Biochemist: Which surface of the target, a PqqD family protein from Erythrobacteraceae, does this nanobody cover? Here are the sequences.

Target: MAMIRKAASDIIETDVDDETIIVSLESGEMFSLSGTARAIWEKLEAGMDESDLVDALTDEFEVEEEVLRADLAKFLADSREAGLIES

Starting nanobody: DVQLVESGGGLVQAGGSLGLSCAASGTISSSGDMGWYRQAPGKQREMVATSTVLGFLRYADSAKGRFTISRDNAKNTVYLQMNSLKPEDTAVYYCNYKGTDKSGDVDDYWGQGTQVTVSS

Here is the predicted structure of the unmutated complex.
């Protein structure tokens, strides 16, 4: 199972209102996370196995696992492209 | 097909605030991105703010710190709160839904637009 970790040494993050703002130190680009994306991001503080992440999210949110897996896959792809999580 | 209906546009003085909303209707079964784009006369359409279904947000530089996108997935509705409006924000604002169906085809839908006019 893939372990998912924040690229902690490559980013700076801060909370503003209901969003978490993340700046990539390498690119200088700024990103924002809200809602479920923010909740996922908080669960990644110590790293998490993808399977465990899916289980935690299906328990926390009333969503079918198949739908969640597709949404999570996109979130992880976007986060990797943005340099927010480790490759 | 998906239909997008924008509302909330209008005339507002500089420094004012305006909230836009866009409800998507029809057969929406994908976890597509929703967002706001704008087009001023003589300019190309530009991204203002976008949100994935889970809330990965992107803002244009011109919107950062002034505009906030939010999304209610239960209502298939996206919102744009615009504060500290400037005359330069005058444009037609378009709602966008961008997703991929089960066949891998890109679904790209646009609303008809709502006019925002910011007077000095």
């Amino acid at each position: 199972m893939a372990m998912i970790r924040k690229a902690a040494s490559d980013i700076i993050e801060t909370d503003v209102d209901d969003e978490t703002i993340i700046v990539s130190l390498e690119s200088g680009e700024m990103f924002s996370l809200s809602g479920t994306a923010r909740a996922i991001w908080e669960k990644l503080e110590a790293g998490m196995d993808e399977s465990d992440l899916v289980d935690a999210l299906t328990d926390e949110f009333e969503v079918e696992e198949e739908v969640l897996r597709a949404d999570l896959a996109k979130f992880l792809a976007d986060s990797r492209e943005a340099g927010l999580i480790e490759s | 097909d998906v239909q997008l209906v924008e509302s909330g546009g209008g005339l507002v003085q500089a420094g004012g605030s305006l909230g836009l909303s866009c409800a998507a209707s029809g057969t929406i079964s994908s976890s597509g991105d929703m967002g706001w784009y704008r087009q001023a006369p003589g300019k190309q359409r530009e991204m203002v703010a976008t949100s994935t279904v889970l809330g990965f947000l992107r803002y244009a530089d011109s919107a950062k710190g002034r505009f906030t996108i939010s999304r209610d997935n239960a209502k298939n509705t996206v919102y744009l709160q615009m504060n500290s409006l400037k005359p330069e924000d005058t444009a037609v604002y378009y709602c966008n839904y961008k997703g991929t169906d089960k066949s891998g085809d890109v679904d790209d839908y646009w609303g008809q637009g709502t006019q925002v006019t910011v007077s000095s």

Structural biologist: It covers an exposed strand edge and the helices beside it, mostly with CDR2. The binder's G55 and L57 pair backbone to backbone with the target's S34 and S32, while its F56 lies among the target's F31, L33, F75, D78 and L84. Numbering is sequential along each chain, with no antibody scheme. All structures and outcomes here are computed, and none has been measured. Each variant is compared with the best design so far, the reference.

Biochemist: Do D33N and G55L make a better or a worse binder?

Structural biologist: A far worse one, by prediction. In the reference, CDR1's D33 forms a salt bridge with the target's K74, and G55 hydrogen-bonds to S34. Asparagine removes the charge and leucine restricts a flexible backbone. The variant has no reliable docking, so this pair alone cannot tell us which matters.

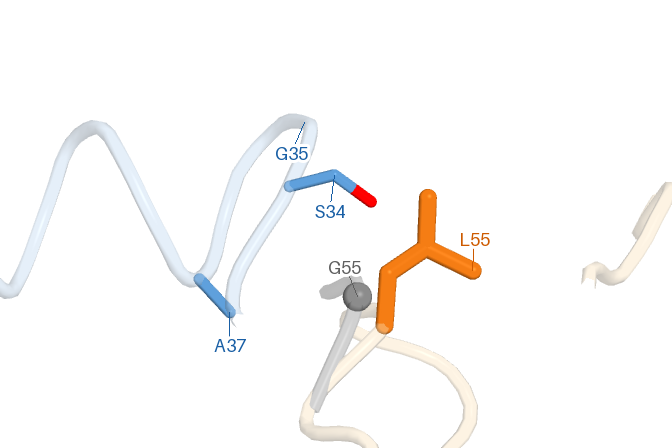
The binder's G55L near the target's S34, G35 and A37, with the old side chain gray, the new one orange and target residues blue. Each close-up shows one of several predicted models, with close polar atoms joined by dashes; only those that persist from model to model count as bonds in the text.

Biochemist: What happens to binding with F56Y and Y59G?

Structural biologist: It is predicted to drop sharply, and no convincing complex emerges. Tyrosine would bring a hydroxyl into the largely hydrophobic pocket around F56. Further along CDR2, glycine removes the side chain that rests against the target's E19 and hydrogen-bonds to it. Either could hurt.

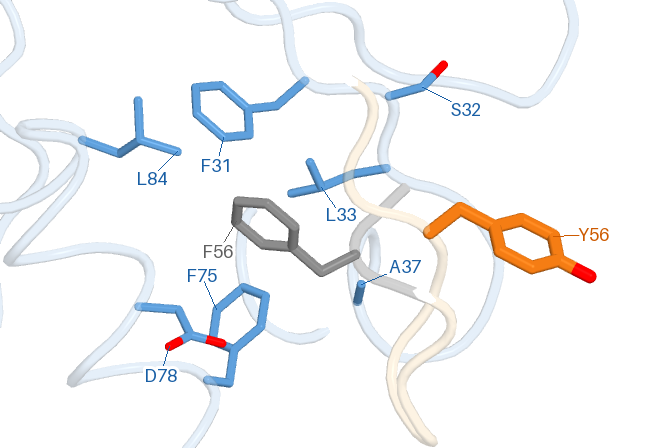
F56Y among the target's F31, L33, F75 and L84.

Biochemist: Do F56W and L57Y tend to improve or spoil binding?

Structural biologist: They spoil it badly in the prediction, leaving the binder's position uncertain. Tryptophan may be too large for the pocket by the target's F31 and F75. Tyrosine also adds bulk where L57 sits against the target's E19, S32 and S34.

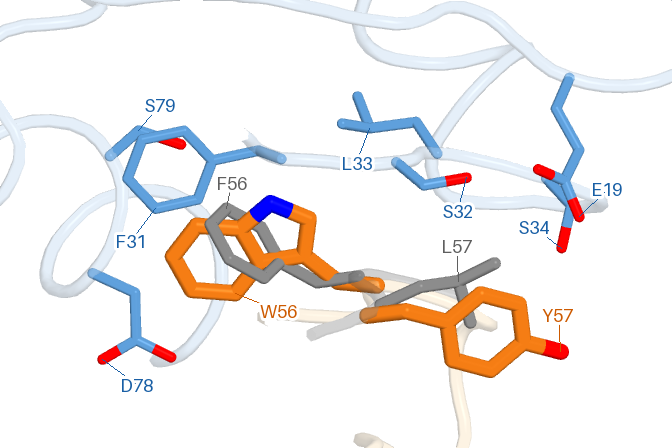
F56W and L57Y beside the target's E19, F31, S32 and L33.

Biochemist: Are L57F and Y59P expected to increase affinity?

Structural biologist: No, a large decrease is expected, with no dependable bound structure. Phenylalanine puts a ring where leucine meets the target's strand. Proline gives up Y59's hydrogen bond to E19 and, lacking an amide hydrogen, could distort the binder's own strand.

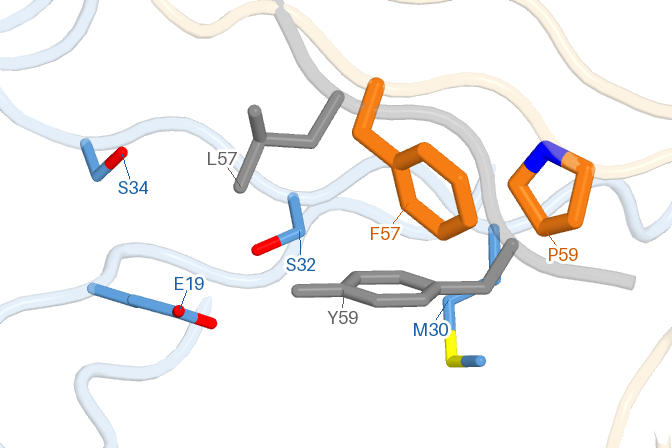
L57F and Y59P near the target's E19, M30, S32 and S34.

Biochemist: Might the G55L, L57N variant bind more poorly?

Structural biologist: No, it is predicted to bind far better, and it becomes the reference. L55 keeps the backbone pairing with the target's S34 and now leans against that residue. N57 keeps the backbone pairing with S32, trading leucine's packing for another hydrogen bond to it.

Elsewhere, the binder's R58 gains salt bridges with E29 and E81, and Y59 pairs with the backbone of M30, while S31, T52 and V53 loosen from the helix bearing D71 and K74. I infer that longer strand pairing and better charge matching outweigh that loss, though neither substitution can take the credit alone. Since L55 is accommodated here, D33N looks the likelier problem earlier.

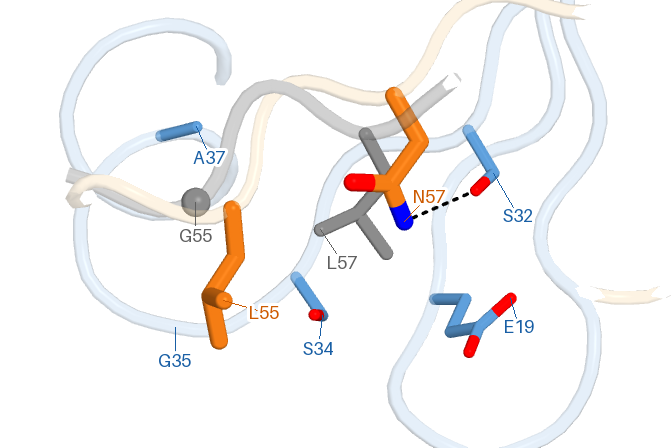
G55L and L57N alongside the target's S32, S34 and A37.

Biochemist: With those carried forward, is the T52Y, R58Y variant better or worse?

Structural biologist: Much worse, as modelled, with no credible docking. Tyrosine cannot replace R58's salt bridges to the target's E29 and E81. T52 only grazes the target's K74 and D78, but a ring there might crowd the helix.

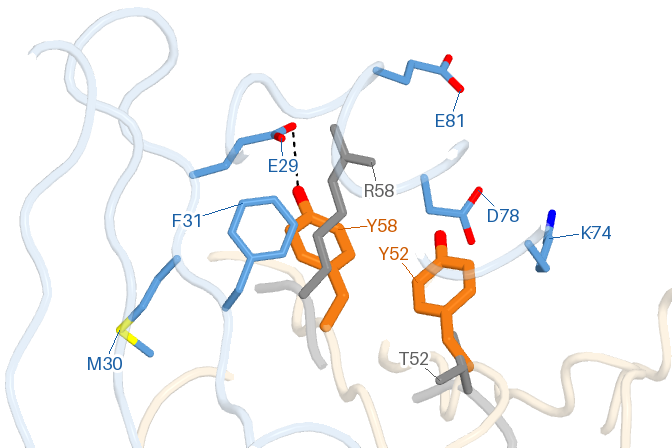
T52Y and R58Y with the target's E29, F31, K74, D78 and E81.

Biochemist: How does binding respond to D33F and L54I?

Structural biologist: The prediction is a steep fall, and the complex is unresolved. Phenylalanine removes D33's salt bridge to the target's K74. Isoleucine is a milder change to L54, which nestles against the target's T36, A37 and D71, so I suspect the substitution at 33 more.

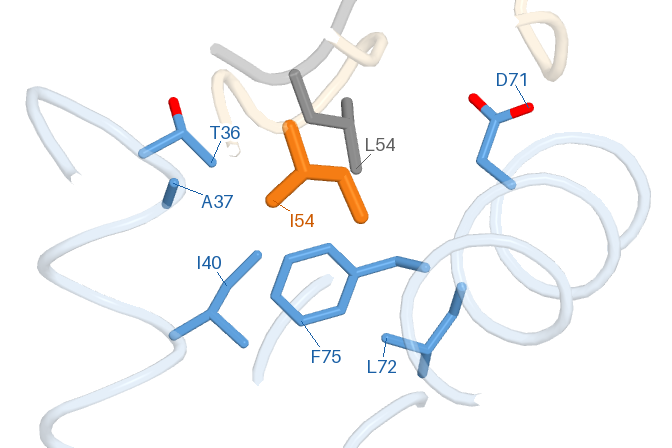
L54I near the target's T36, A37, D71 and F75.

Biochemist: Do F56V and Y59R help or harm binding?

Structural biologist: They are predicted to harm it greatly, and the binder finds no clear placement. Valine would probably leave much of F56's pocket empty. Arginine puts a flexible, charged side chain where Y59 now lies against the target's hydrophobic M30.

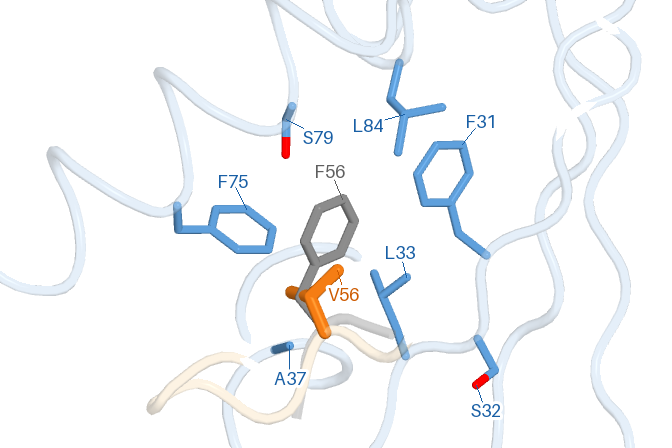
F56V facing the target's F31, L33, F75 and L84.

Biochemist: Should F56Y with R58F raise affinity?

Structural biologist: No, a large loss is expected, without a trustworthy bound model. Phenylalanine might preserve R58's packing on the target's F31, but cannot pair with the glutamates. Tyrosine again brings a hydroxyl to the pocket, and again its effect is not isolated.

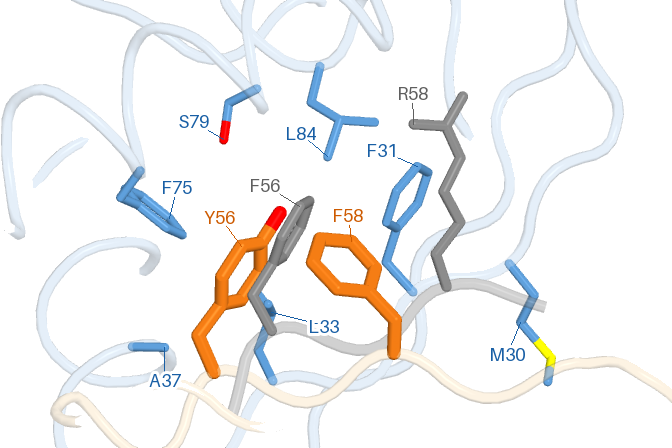
F56Y and R58F around the target's M30, F31, L33 and F75.

Biochemist: Would L54R and F56I weaken binding?

Structural biologist: Yes, much poorer binding is expected, and the docking is unreliable. Arginine might reach the target's D71, but would bring charge into L54's snug site by T36 and A37. Isoleucine is hydrophobic, yet lacks the reach and flat face of F56.

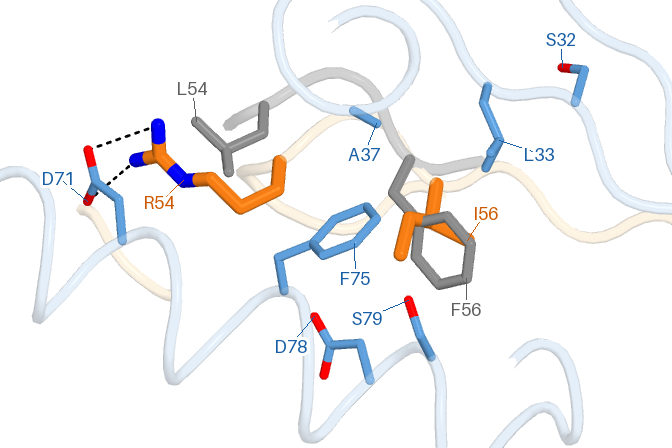
L54R and F56I near the target's L33, A37, D71 and F75.

Biochemist: Is the binder better or worse with L54I and R58K?

Structural biologist: Neither; it is predicted to stay comparable, so the reference stands. I54 keeps leucine's contacts and also touches the target's F75. K58 loses the salt bridge to E81 but retains the one to E29, along with the packing on F31. Preserving hydrophobicity at 54 and positive charge at 58 seems sufficient here, though a gain could be masking a loss.

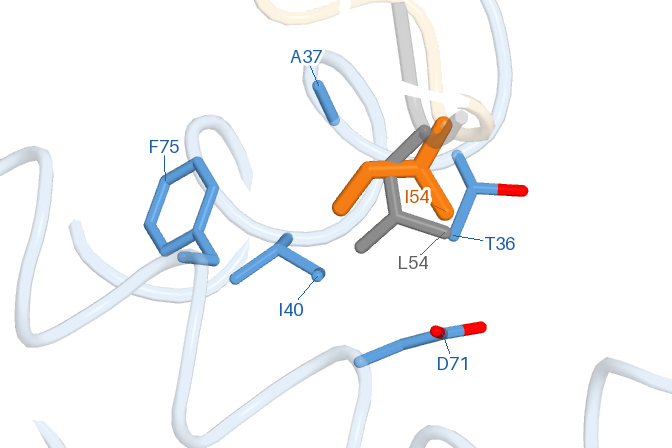
L54I against the target's T36, A37, D71 and F75.

Biochemist: What happens with S31K and R58M?

Structural biologist: Predicted binding goes down a long way. In CDR1, S31 only brushes the target's D71 and K74, whereas K31 forms a salt bridge with D71. M58 still lies against the target's F31 and touches E29, but the salt bridges to E29 and E81 are gone. Set beside the lysine result at 58, this suggests that charge matters there and a new ion pair elsewhere does not compensate.

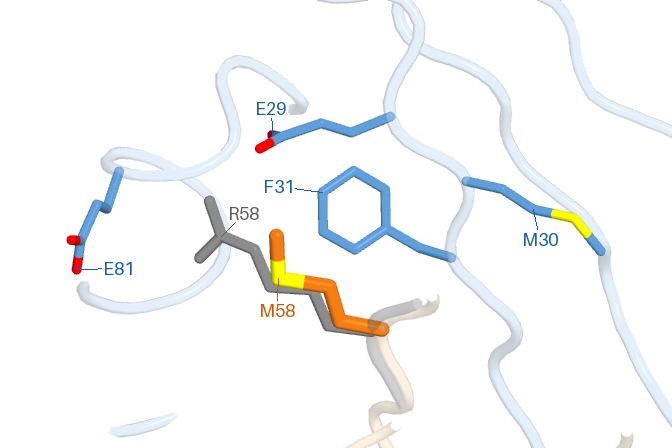
R58M beside the target's E29, F31 and E81.

Biochemist: Do S31W and Y59V improve or spoil binding?

Structural biologist: They spoil it considerably in the model. W31 finds no lasting contact with the target. V59 keeps the backbone pairing with the target's M30 but loses tyrosine's packing against it, and the binder's N57 loses its extra hydrogen bond to S32. Backbone pairing alone may be too little to hold this end of the strand firmly.

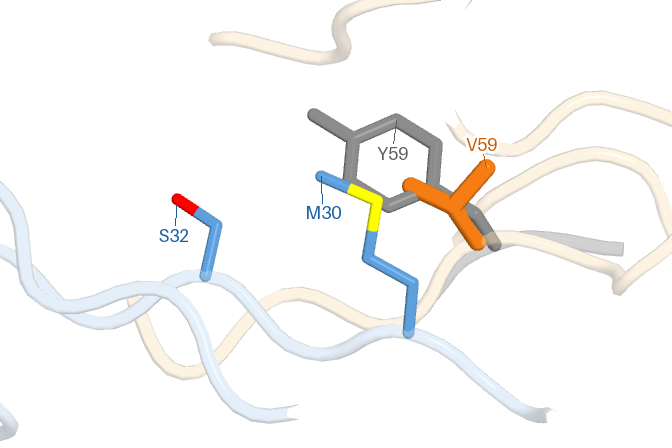
Y59V next to the target's M30 and S32.

Biochemist: Is an increase in affinity expected from L54Y and F56L?

Structural biologist: No, a decrease is expected, though a milder one. Y54 leaves the target's D71, lies against K74 and F75, and hydrogen-bonds to D78 and the backbone of F75. L56 still touches F31, L33 and F75 but no longer reaches D78 or L84. The new hydrogen bonds may not make up for a less completely filled pocket.

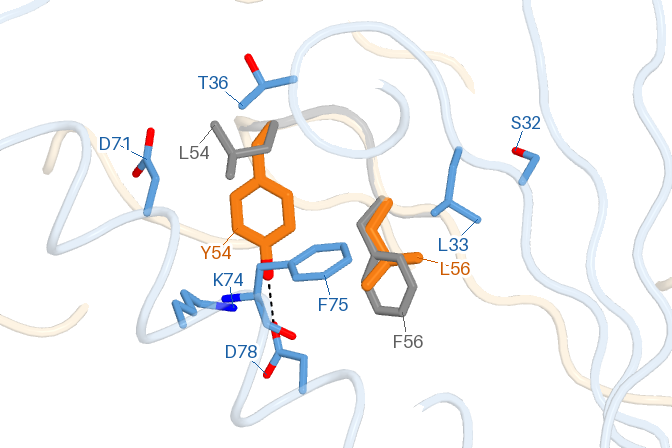
L54Y and F56L among the target's L33, T36, K74, F75 and D78.

Biochemist: Might D33E and F56G give poorer binding?

Structural biologist: Yes, far poorer by prediction, with no well-defined complex. Glutamate keeps the charge that pairs with the target's K74, although its extra length could alter the geometry near the like-charged D78. Glycine removes the whole ring from the pocket, which seems the likelier cause.

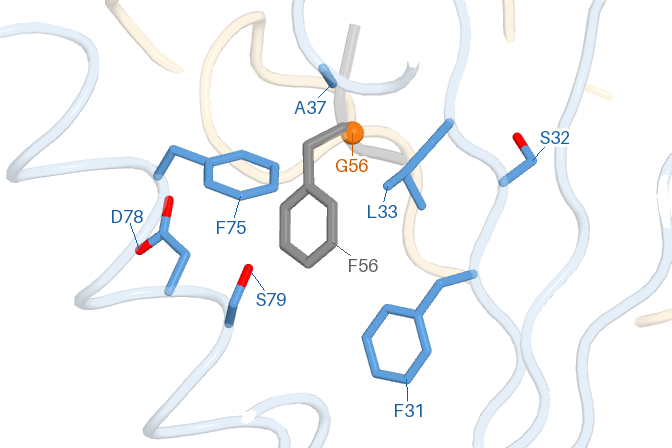
F56G by the target's F31, L33 and F75, overlaid on the reference pose.

Biochemist: Do T52K and N57L make a better or a worse binder?

Structural biologist: A better one, by prediction, and it becomes the reference. Where threonine scarcely reached the helix, K52 forms a salt bridge with the target's D78, despite the like-charged K74 nearby. The restored L57 keeps the backbone pairing with S32 and exchanges asparagine's extra hydrogen bond for packing.

The binder's S31 regains its hydrogen bond to D71, and V53 settles against D71 and K74. Meanwhile L54 loses its backbone bond to A37, and L55 lets go of S34. A closer grip on the helix plausibly outweighs those losses, but the substitutions are not separated.

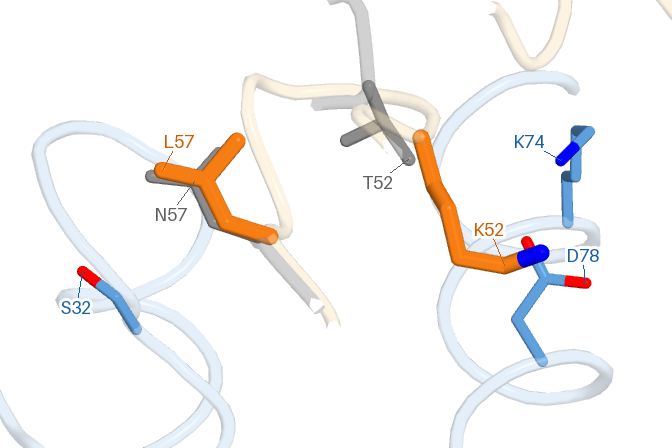
T52K and N57L with the target's S32, K74 and D78.

Biochemist: From there, what happens with L54I and L57T?

Structural biologist: Binding is predicted to fall sharply, with no secure docking. In the reference, L54 touches the target's T36 and D71, and L57 pairs with S32. Isoleucine was tolerated at 54 in another background, which casts suspicion on threonine. Its branching next to the backbone might fit poorly, but the contacts do not settle this.

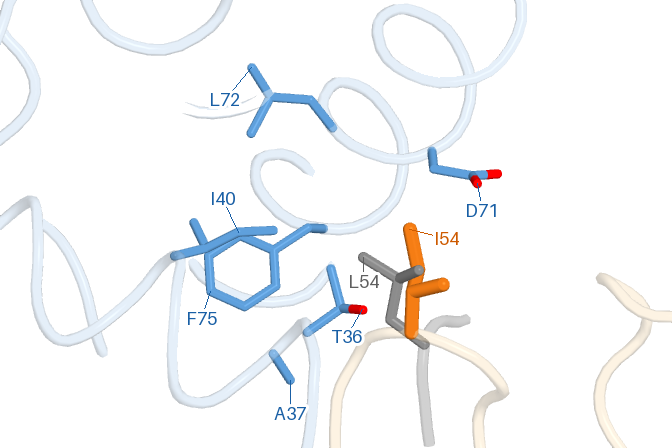
L54I beside the target's T36, A37, D71 and F75.

Biochemist: Which design comes out best overall?

Structural biologist: The one carrying T52K and G55L, with leucine back at 57. It has a confidently modelled interface and is predicted to bind far better than the start, although L55 itself ends up without a clear target contact.

Its sequence is: DVQLVESGGGLVQAGGSLGLSCAASGTISSSGDMGWYRQAPGKQREMVATSKVLLFLRYADSAKGRFTISRDNAKNTVYLQMNSLKPEDTAVYYCNYKGTDKSGDVDDYWGQGTQVTVSS

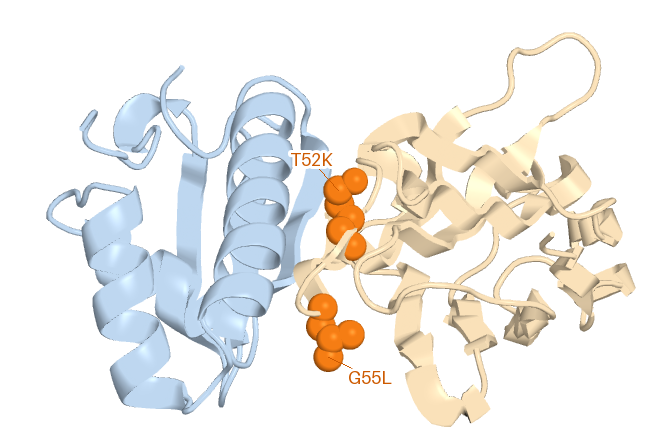
The whole final complex, with the target pale blue, the binder pale orange and side chains that differ from the start as orange spheres.

Biochemist: So what does this target want from a binder?

Structural biologist: The predictions favor phenylalanine at binder position 56, filling the pocket lined by the target's F31, L33, F75 and L84. They favor backbone pairing from 57 and 59 to the target's S32 and M30, with leucine or asparagine at 57 and tyrosine at 59. Position 54 suits leucine, or in one setting isoleucine. Around this core, they favor matched charges: arginine or lysine at 58 for the target's E29, with arginine also reaching E81, lysine at 52 for D78, and aspartate at 33 for K74.

They disfavor replacing F56, removing the charge at 33 or 58, putting a ring at 57, and giving up Y59's packing. Because every substitution comes with a partner, these preferences remain inferences from the overall pattern.